A histidine, able both to stack against rings and to form hydrogen bonds, sits amid the largely helical binding site on the formate dehydrogenase accessory protein FdhE from Pyrobaculum. A 64-residue minibinder was modelled against this site. The structures and binding effects described here may be reasonable, but all were computed and none measured.

Target sequence: MELDKAICGEDLECLEELKQLPTFLKKVDDHAKYLAIVRVSDELPLVKSIDIKKTREEAERVVPREFVDYLIRRALYLKYGGGVANNRCKVCGEPASLIILRRQDTGIFESLVAEARCICGSTWPTELWRCPNCDVRGRESFEVYLLDELRILKCKKCGYKFGEAEQPQDPIRLQTIHVKLALLLRKI

Starting binder: MSERERREREEMERALKKYSRRFKEAERRGDRYEMFDAWFEVNKVAAKYKSAELLDRFFEEVDS

In silico complex, binder last:
């Protein structure tokens, strides 16, 4: 797969790990649900939770390093729900890194709906050809590269790189694509 | 303490003992997947009974 090769090159161990990623992410998500119950405080604002620091320290010992932050973000999302503030994820404070396209039947016509998505699971409405980081609009503002089911976009104004894909049928596949995108974007 | 509370406490104590041992053994071998699995199983029991104490005790035990 072109995406997996873009992440791993010809490293066979890396490629095998990507094959197992959906299974691993399913278990990480179940673990995040348990942590949301046990470690994320009902009483404290998200920013001030002492349990987040403790959970991060615990996770750093056990979870592969690249997934510690992912686990924490998932737990916070599962506890407090998602949201957006100032075109940034309320949970993570970051611009969306993935835009999901789906067809919506209005009863008269089909329309194409764009949804911004943060890796934690938060989603919010957006528009095609709108930079998630700097809000510049227009097709001419982006460089586009095709890579399997993903379109990789780079904003010409601010340099922000993000992905765009048609909505997968399966939530685990959606999360897998988003995690692979995150791994790719860290490389490049 | 009620019979239910006693059974819950016994389940948590069994999980603590079993999975802290498995975690420490896995750590000595560098087997991070087994470490993750041990933590996962303790956390599952902790979530079942909403017991942050169980999880705290797990990490105290594996750090000893």
């Amino acid at each position: 797969m072109e995406l997996d090769k873009a992440i791993c090159g010809e490293d066979l161990e890396c490629l095998e790990e990507l094959k197992q990623l959906p299974t691993f992410l399913k278990k990480v998500d179940d673990h995040a649900k348990y942590l949301a119950i046990v470690r994320v405080s009902d009483e404290l604002p998200l920013v001030k939770s002492i349990d987040i620091k403790k959970t991060r320290e615990e996770a750093e010992r056990v979870v592969p390093r690249e997934f510690v932050d992912y686990l924490i973000r998932r737990a916070l999302y599962l506890k407090y729900g998602g949201g957006v503030a100032n075109n940034r994820c309320k949970v993570c404070g970051e611009p969306a890194s993935l835009i999901i396209l789906r067809r919506q039947d209005t009863g008269i016509f089909e329309s194409l709906v764009a949804e911004a998505r943060c890796i934690c699971g938060s989603t919010w409405p957006t528009e095609l050809w709108r930079c998630p980081n700097c809000d510049v609009r227009g097709r001419e503002s982006f460089e586009v590269y095709l890579l399997d089911e993903l379109r990789i976009l780079k904003c010409k104004k601010c340099g922000y790189k993000f992905g765009e894909a048609e909505q997968p049928q399966d939530p685990i596949r959606l999360q897998t694509i988003h995690v692979k995108l995150a791994l790719l974007l860290r490389k490049i | 303490m009620s019979e239910r509370e006693r059974r819950e406490r016994e389940e948590m104590e069994r999980a603590l003992k079993k999975y802290s041992r498995r975690f420490k053994e896995a750590e000595r071998r560098g087997d991070r997947y087994e470490m993750f699995d041990a933590w996962f199983e303790v956390n599952k029991v902790a979530a079942k009974y909403k017991s942050a104490e169980l999880l705290d005790r797990f990490f105290e035990e594996v750090d000893s």

Each candidate was made by mutating the template, meaning the best binder design so far, and was compared with it.

## Candidate 1: F36G+A47Y+L55D+D56E

In binder helix 2, Phe36 lay against target Lys27, Val28, His31, Val62 and Val63, and Ala47 against Tyr34 and Ile37. In helix 3, Leu55 met target Val38 and Arg39, while Asp56 formed salt bridges with Arg39 and Lys54.

The calculation strongly disfavored this combination, and no reliable binding mode emerged. Glycine removes a well-packed ring and tends to weaken helices, though any of the mutations could have contributed.

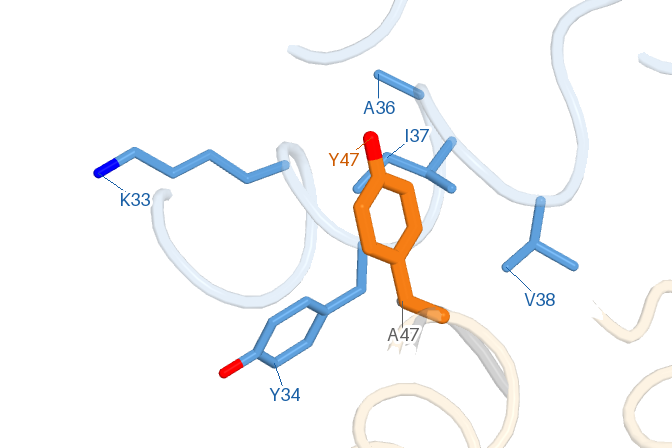
A47Y overlaid on the template's pose, with the old side chain gray, the new one orange, and target residues including Tyr34 and Ile37 blue. Dashes in these pictures mark polar contacts in a single prediction; the discussion ignores those that don't recur across predictions.

## Candidate 2: N43L+A47V

Asn43, in binder helix 2, hydrogen-bonded to target His31 and touched Tyr34. A turn along, Ala47 sat against target Tyr34 and Ile37.

By the model, this candidate was much less likely to bind. Its placement was uncertain, perhaps because leucine cannot make that hydrogen bond or because branched valine crowded the surface.

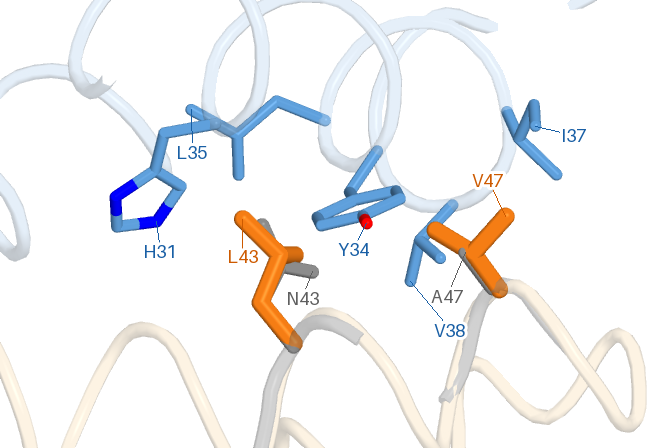
N43L+A47V overlaid on the template's pose, near target His31, Tyr34 and Ile37.

## Candidate 3: A52Y+L55W

Both binder positions faced target Val38 and Arg39 from helix 3, Ala52 only grazing them and Leu55 resting on them.

The pair was heavily disfavored by the calculation, which found no convincing complex. There may have been too little room for large rings here.

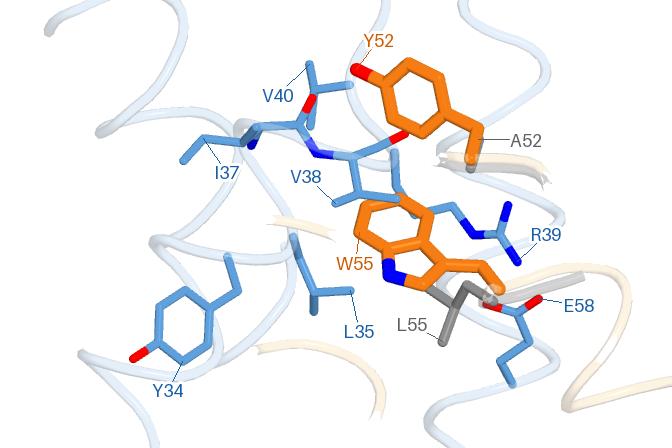
A52Y+L55W overlaid on the template's pose, near target Val38 and Arg39.

## Candidate 4: K44E+F59Y

Lys44 of binder helix 2 lay along target Tyr34, and Phe59 of helix 3 against target Glu58.

Binding became far less likely in the model, with no dependable geometry to explain why. Either the charge reversal or a poorly accommodated hydroxyl could have been responsible.

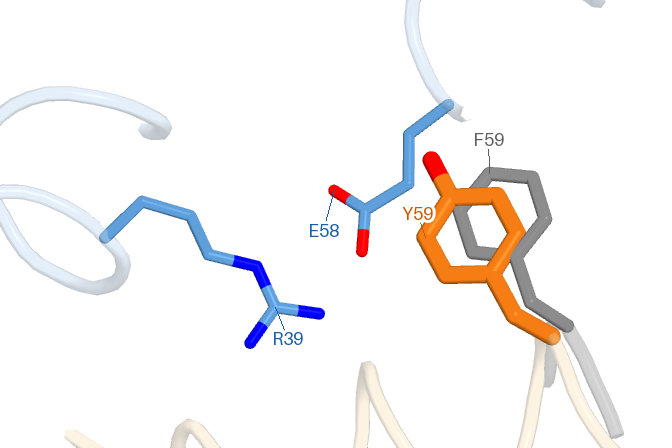
F59Y beside target Arg39 and Glu58.

## Candidate 5: F36Y

This mutation added a hydroxyl to binder Phe36, the ring nestled among target Lys27, Val28, His31, Val62 and Val63.

The calculation favored it, and it became the template. Tyr36 kept those contacts except Val28 and gained a hydrogen bond to His31, while binder Phe23 lost touch with target Arg61. Adding a polar bond while preserving the aromatic packing probably explained the gain.

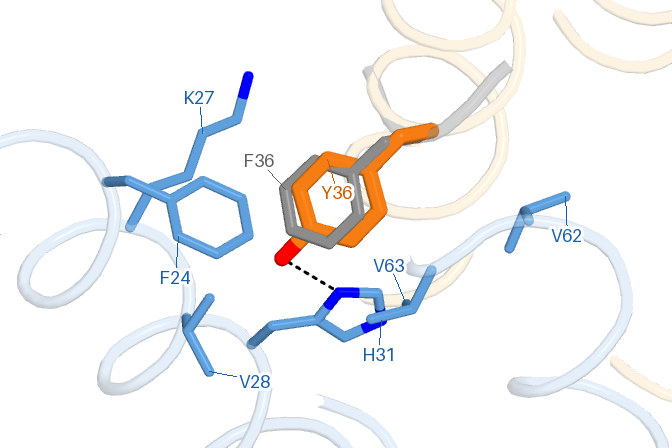
F36Y among target Lys27, His31, Val62 and Val63.

## Candidate 6: N43E+A46R

Charges were placed in binder helix 2 at Asn43, which hydrogen-bonded to target His31 and touched Tyr34, and at Ala46, which touched target Val38.

The model rated the result much less likely to bind and could not place it reliably. Burying long, charged side chains against this largely nonpolar patch may have been costly.

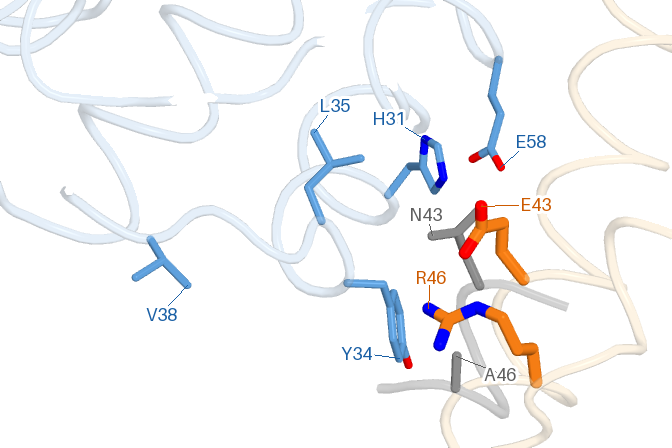
N43E+A46R near target His31, Tyr34 and Val38.

## Candidate 7: W39H

Trp39, in binder helix 2, spread its indole across target His31, Leu35, Ala59, Val62 and Leu71.

Histidine was strongly disfavored by the calculation. It reached only His31 and Val62, and binder Asn43 no longer packed against target His31. A small, polar imidazole was probably a poor match for this hydrophobic hollow.

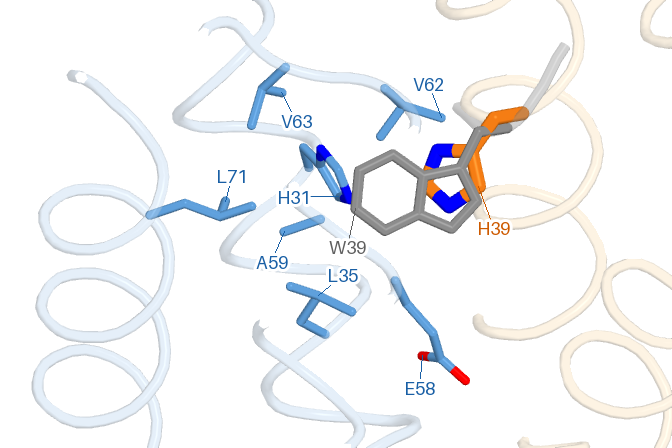
W39H with target His31, Leu35, Val62 and Leu71.

## Candidate 8: D63M

Near the end of binder helix 3, Asp63 formed a salt bridge with target Arg61.

With methionine, the design was less likely to bind, by the model. Met63 still lay against Arg61, but the charge pairing was gone, as was a hydrogen bond from binder Arg32 to the Arg61 backbone. Packing apparently did not make up for them.

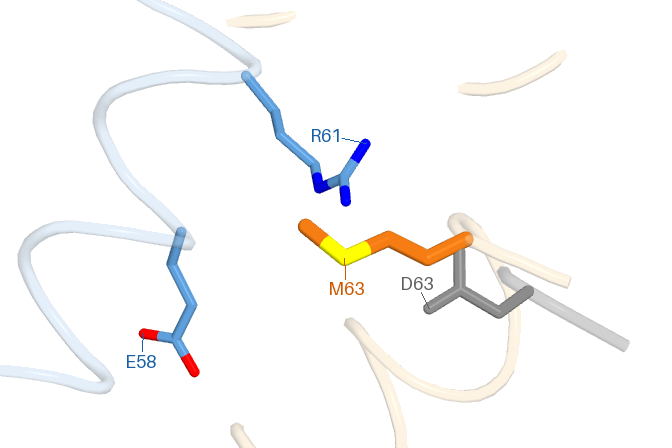
D63M beside target Glu58 and Arg61.

## Candidate 9: F23L+F40L

Phe23 of binder helix 1 touched target Val62, while Phe40 of helix 2 covered target Lys27, Asp30, His31 and Tyr34.

The pair was favored by the calculation and carried forward. Leu23 only brushed Val62, and Leu40 kept all but Asp30. Binder Tyr33 now met target Phe24 and Pro64, and binder Arg32 moved its hydrogen bond from the backbone of target Arg61 to that of Val63. Smaller side chains may have let the binder settle differently, though neither mutation was tested alone.

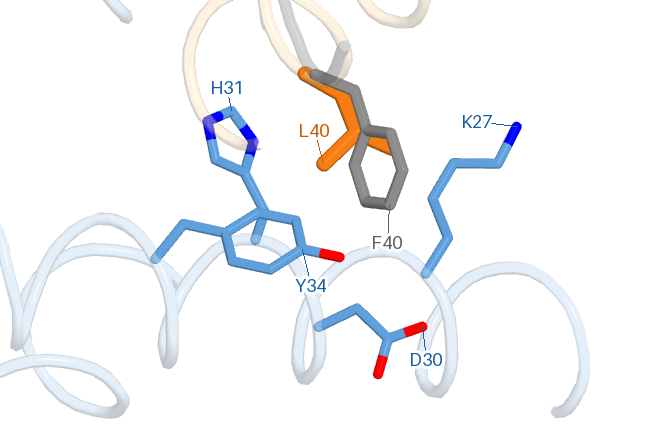
F40L against target Lys27, Asp30, His31 and Tyr34.

## Candidate 10: L40Q

Binder Leu40, lying against target Lys27, His31 and Tyr34, was exchanged for a polar residue of similar size.

The model made this candidate far less likely to bind. Gln40 left that patch and only grazed target Lys33, while binder Arg32 and Tyr33 lost target Val63 and Pro64, respectively. The shift suggested that a hydrophobic residue here helped hold helix 2 in place.

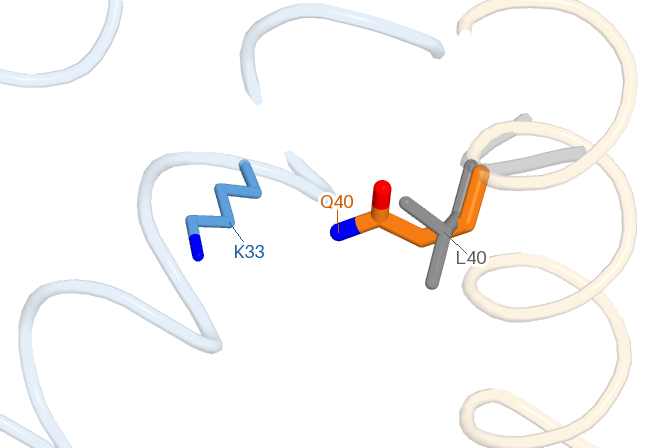
L40Q near target Lys33, with the template overlaid on the new pose.

## Candidate 11: L40M+F59R

In the template, Leu40 touched target Lys27, His31 and Tyr34, and Phe59 spanned target Glu58, Arg61 and Val62.

The calculation disfavored these mutations by a wide margin. Met40 kept leucine's partners. Arg59 stayed on Glu58 and formed a salt bridge with target Glu57, but gave up Arg61 and Val62, and binder Tyr33 lost target Phe24 and Pro64. The missing ring was a plausible cause, although methionine could not be cleared.

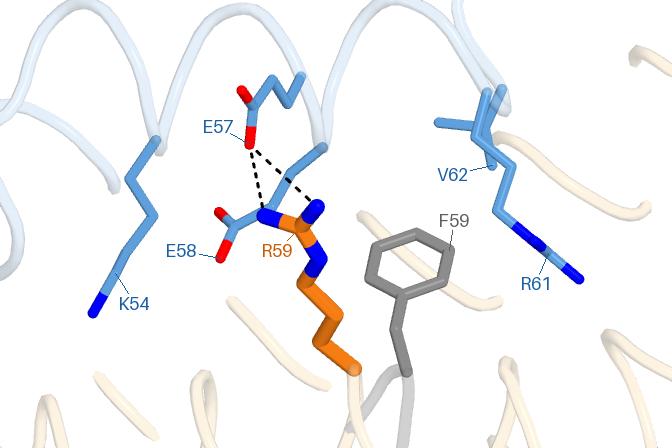
F59R among target Glu57, Glu58, Arg61 and Val62.

## Candidate 12: D56N+D63A

These mutations neutralized aspartates in binder helix 3: Asp56, paired with target Arg39 and Lys54, and Asp63, paired with target Arg61.

Binding was much less likely, by the model. Asn56 held its partners through hydrogen bonds only, and Ala63 scarcely reached Arg61. Binder Trp39 also lost target Glu58, and binder Phe59 lost Arg61 and Val62. The salt bridges had probably anchored the helix and supported the packing nearby.

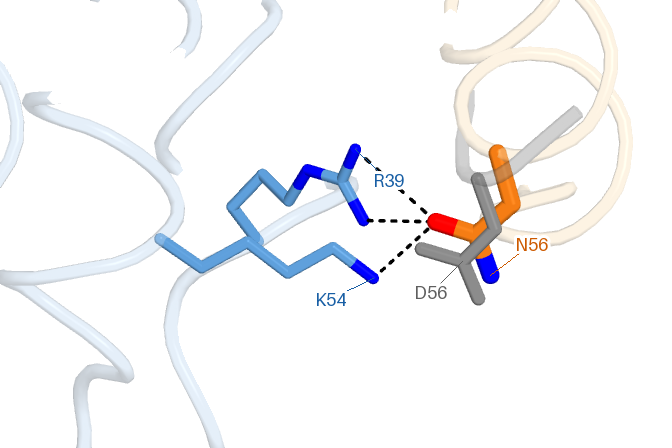
D56N facing target Arg39 and Lys54.

## Candidate 13: R32Y+D37V+L40I+A46L

Along binder helix 2, Arg32 hydrogen-bonded to the backbone of target Val63, and Asp37 paired with target Lys27. Leu40 met target Lys27, His31 and Tyr34, and Ala46 lightly touched Val38.

This set was strongly disfavored by the calculation and gave no trustworthy arrangement. Lost polar bonds and the poor helix-forming tendency of valine were possible causes, but the effects could not be separated.

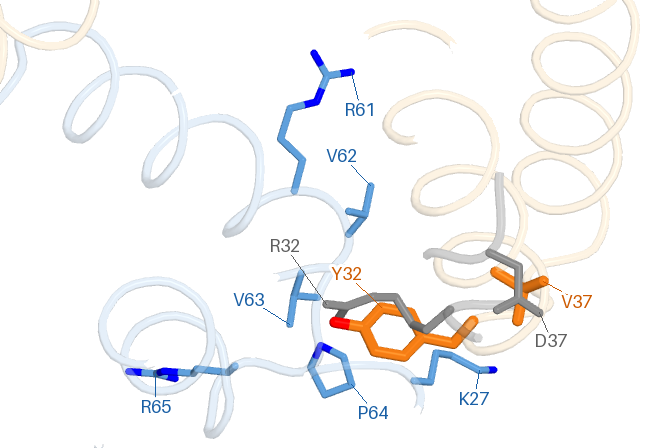
R32Y+D37V overlaid on the template's pose, near target Lys27 and Val63.

## Candidate 14: R32E

Here the only change reversed the charge of binder Arg32, the hydrogen-bond partner of the target's Val63 backbone.

The model judged binding far less likely and settled on no clear complex. Glutamate cannot donate a hydrogen bond to a backbone carbonyl, and its negative charge may have been repelled by those oxygens.

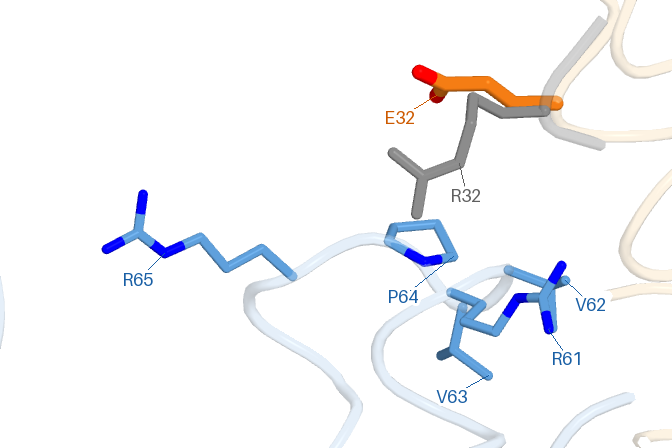
R32E overlaid on the template's pose, beside target Arg61 through Arg65.

## Candidate 15: W39Y

Binder Trp39 now contacted target His31, Glu58, Ala59, Val62, Val63 and Leu71.

Tyrosine was favored by the calculation and entered the template. It touched only His31 and Val62, while binder Arg32 lost its bond to target Val63 and binder Tyr33 left target Phe24 and Pro64. The contacts did not explain the gain, since the disfavored histidine had the same partners. Tyrosine's larger, more hydrophobic ring may have covered them better than imidazole, while fitting more easily than indole.

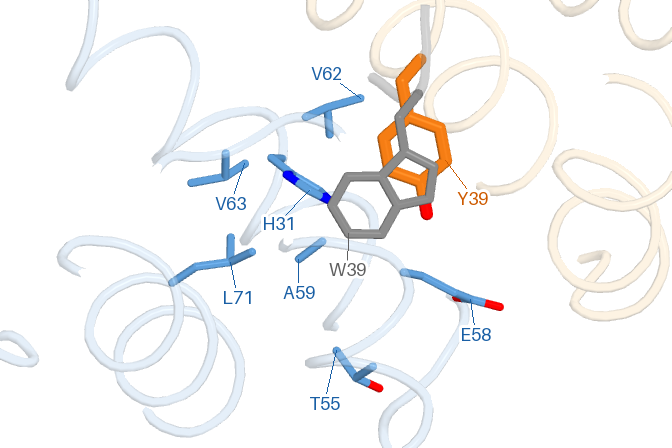
W39Y with target His31, Glu58, Val62 and Leu71.

## Candidate 16: Y33L+Y39F+L55V+V62W

In binder helix 2, Tyr33 skimmed target Lys27, and Tyr39 met target His31 and Val62. In helix 3, Leu55 rested on target Val38 and Arg39, and the binder's own Val62 hardly reached target Arg61.

By the model, this candidate was more likely to bind, and all its mutations were kept. Trp62 lay against target Arg61 and Val62, Leu33 and Phe39 kept their predecessors' contacts, and Val55 retained only Arg39. Binder Arg32 bonded to the backbone of target Arg61 again, and binder Leu40 regained target Tyr34. Tryptophan's broad face suits an arginine neighbor and may have helped, but its share was not isolated.

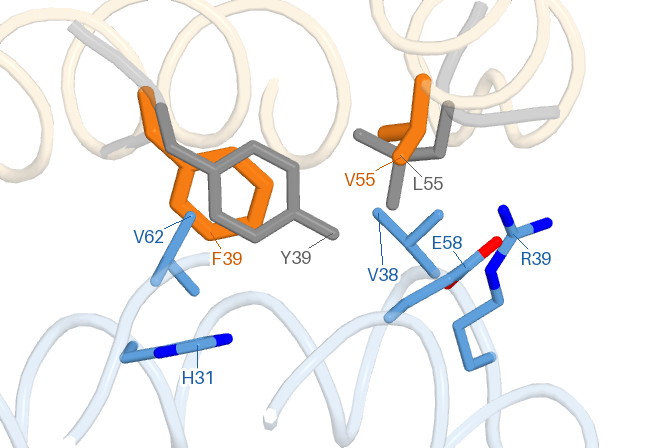
Y39F+L55V with target His31, Val38, Arg39 and Val62.

## Candidate 17: L40F+D63A

Binder Leu40 sat against target Lys27, His31 and Tyr34, and binder Asp63 was paired with target Arg61.

The calculation heavily disfavored the combination, leaving no credible docking. Removing the salt bridge probably hurt, as in earlier candidates lacking Asp63, and the restored phenylalanine may have added crowding.

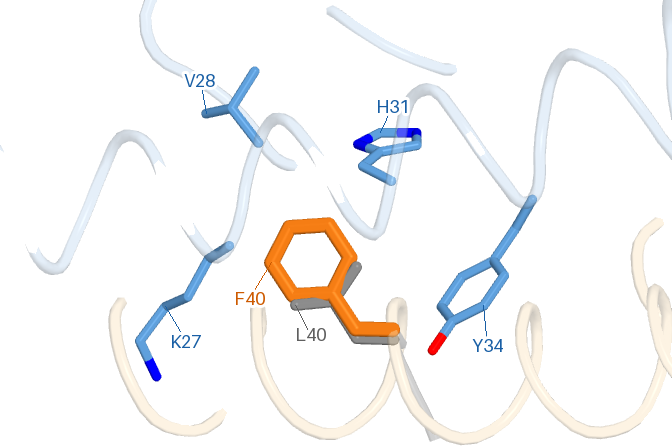
L40F overlaid on the template's pose, near target Lys27, His31 and Tyr34.

## The best design

Candidate 16 was the best overall and, by the model, far more likely to bind than the starting binder. It carried F23L+Y33L+F36Y+W39F+F40L+L55V+V62W, and its interface was predicted with confidence.

Final binder: MSERERREREEMERALKKYSRRLKEAERRGDRLEMYDAFLEVNKVAAKYKSAELVDRFFEEWDS

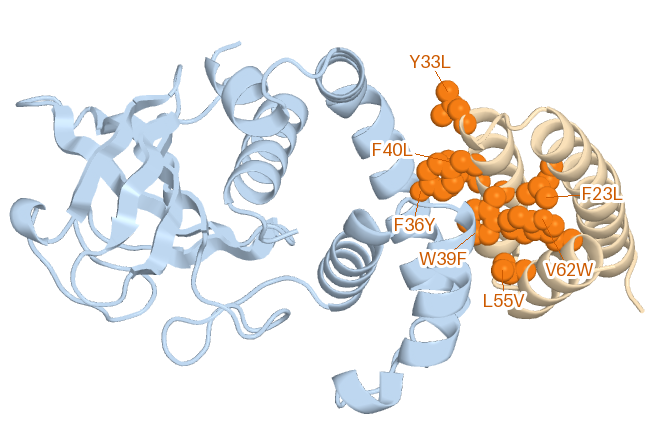
The whole final complex, with the target pale blue, the binder pale orange and side chains that differ from the start as orange spheres.

## What the predictions favored

On binder helix 2, the predictions favored a largely hydrophobic cluster around target His31: tyrosine at 36 to pack and hydrogen-bond, tyrosine or phenylalanine at 39, and leucine at 40. On helix 3, the best design laid the aromatic rings of Phe59 and Trp62 over target Glu58, Arg61 and Val62.

Charged residues surrounded this core. Binder Asp37 paired with target Lys27, Asp56 with Arg39 and Lys54, and Asp63 with Arg61, while binder Arg32 reached the target's backbone.

The clearest things to avoid, each disfavored on its own, were glutamate at binder position 32, histidine at 39, glutamine at 40 and methionine at 63. Enlarging the alanines at 46, 47 and 52, or replacing Asp37, Asn43, Lys44, Asp56 or Phe59, was tried only in combinations, so the predictions against those changes were less conclusive.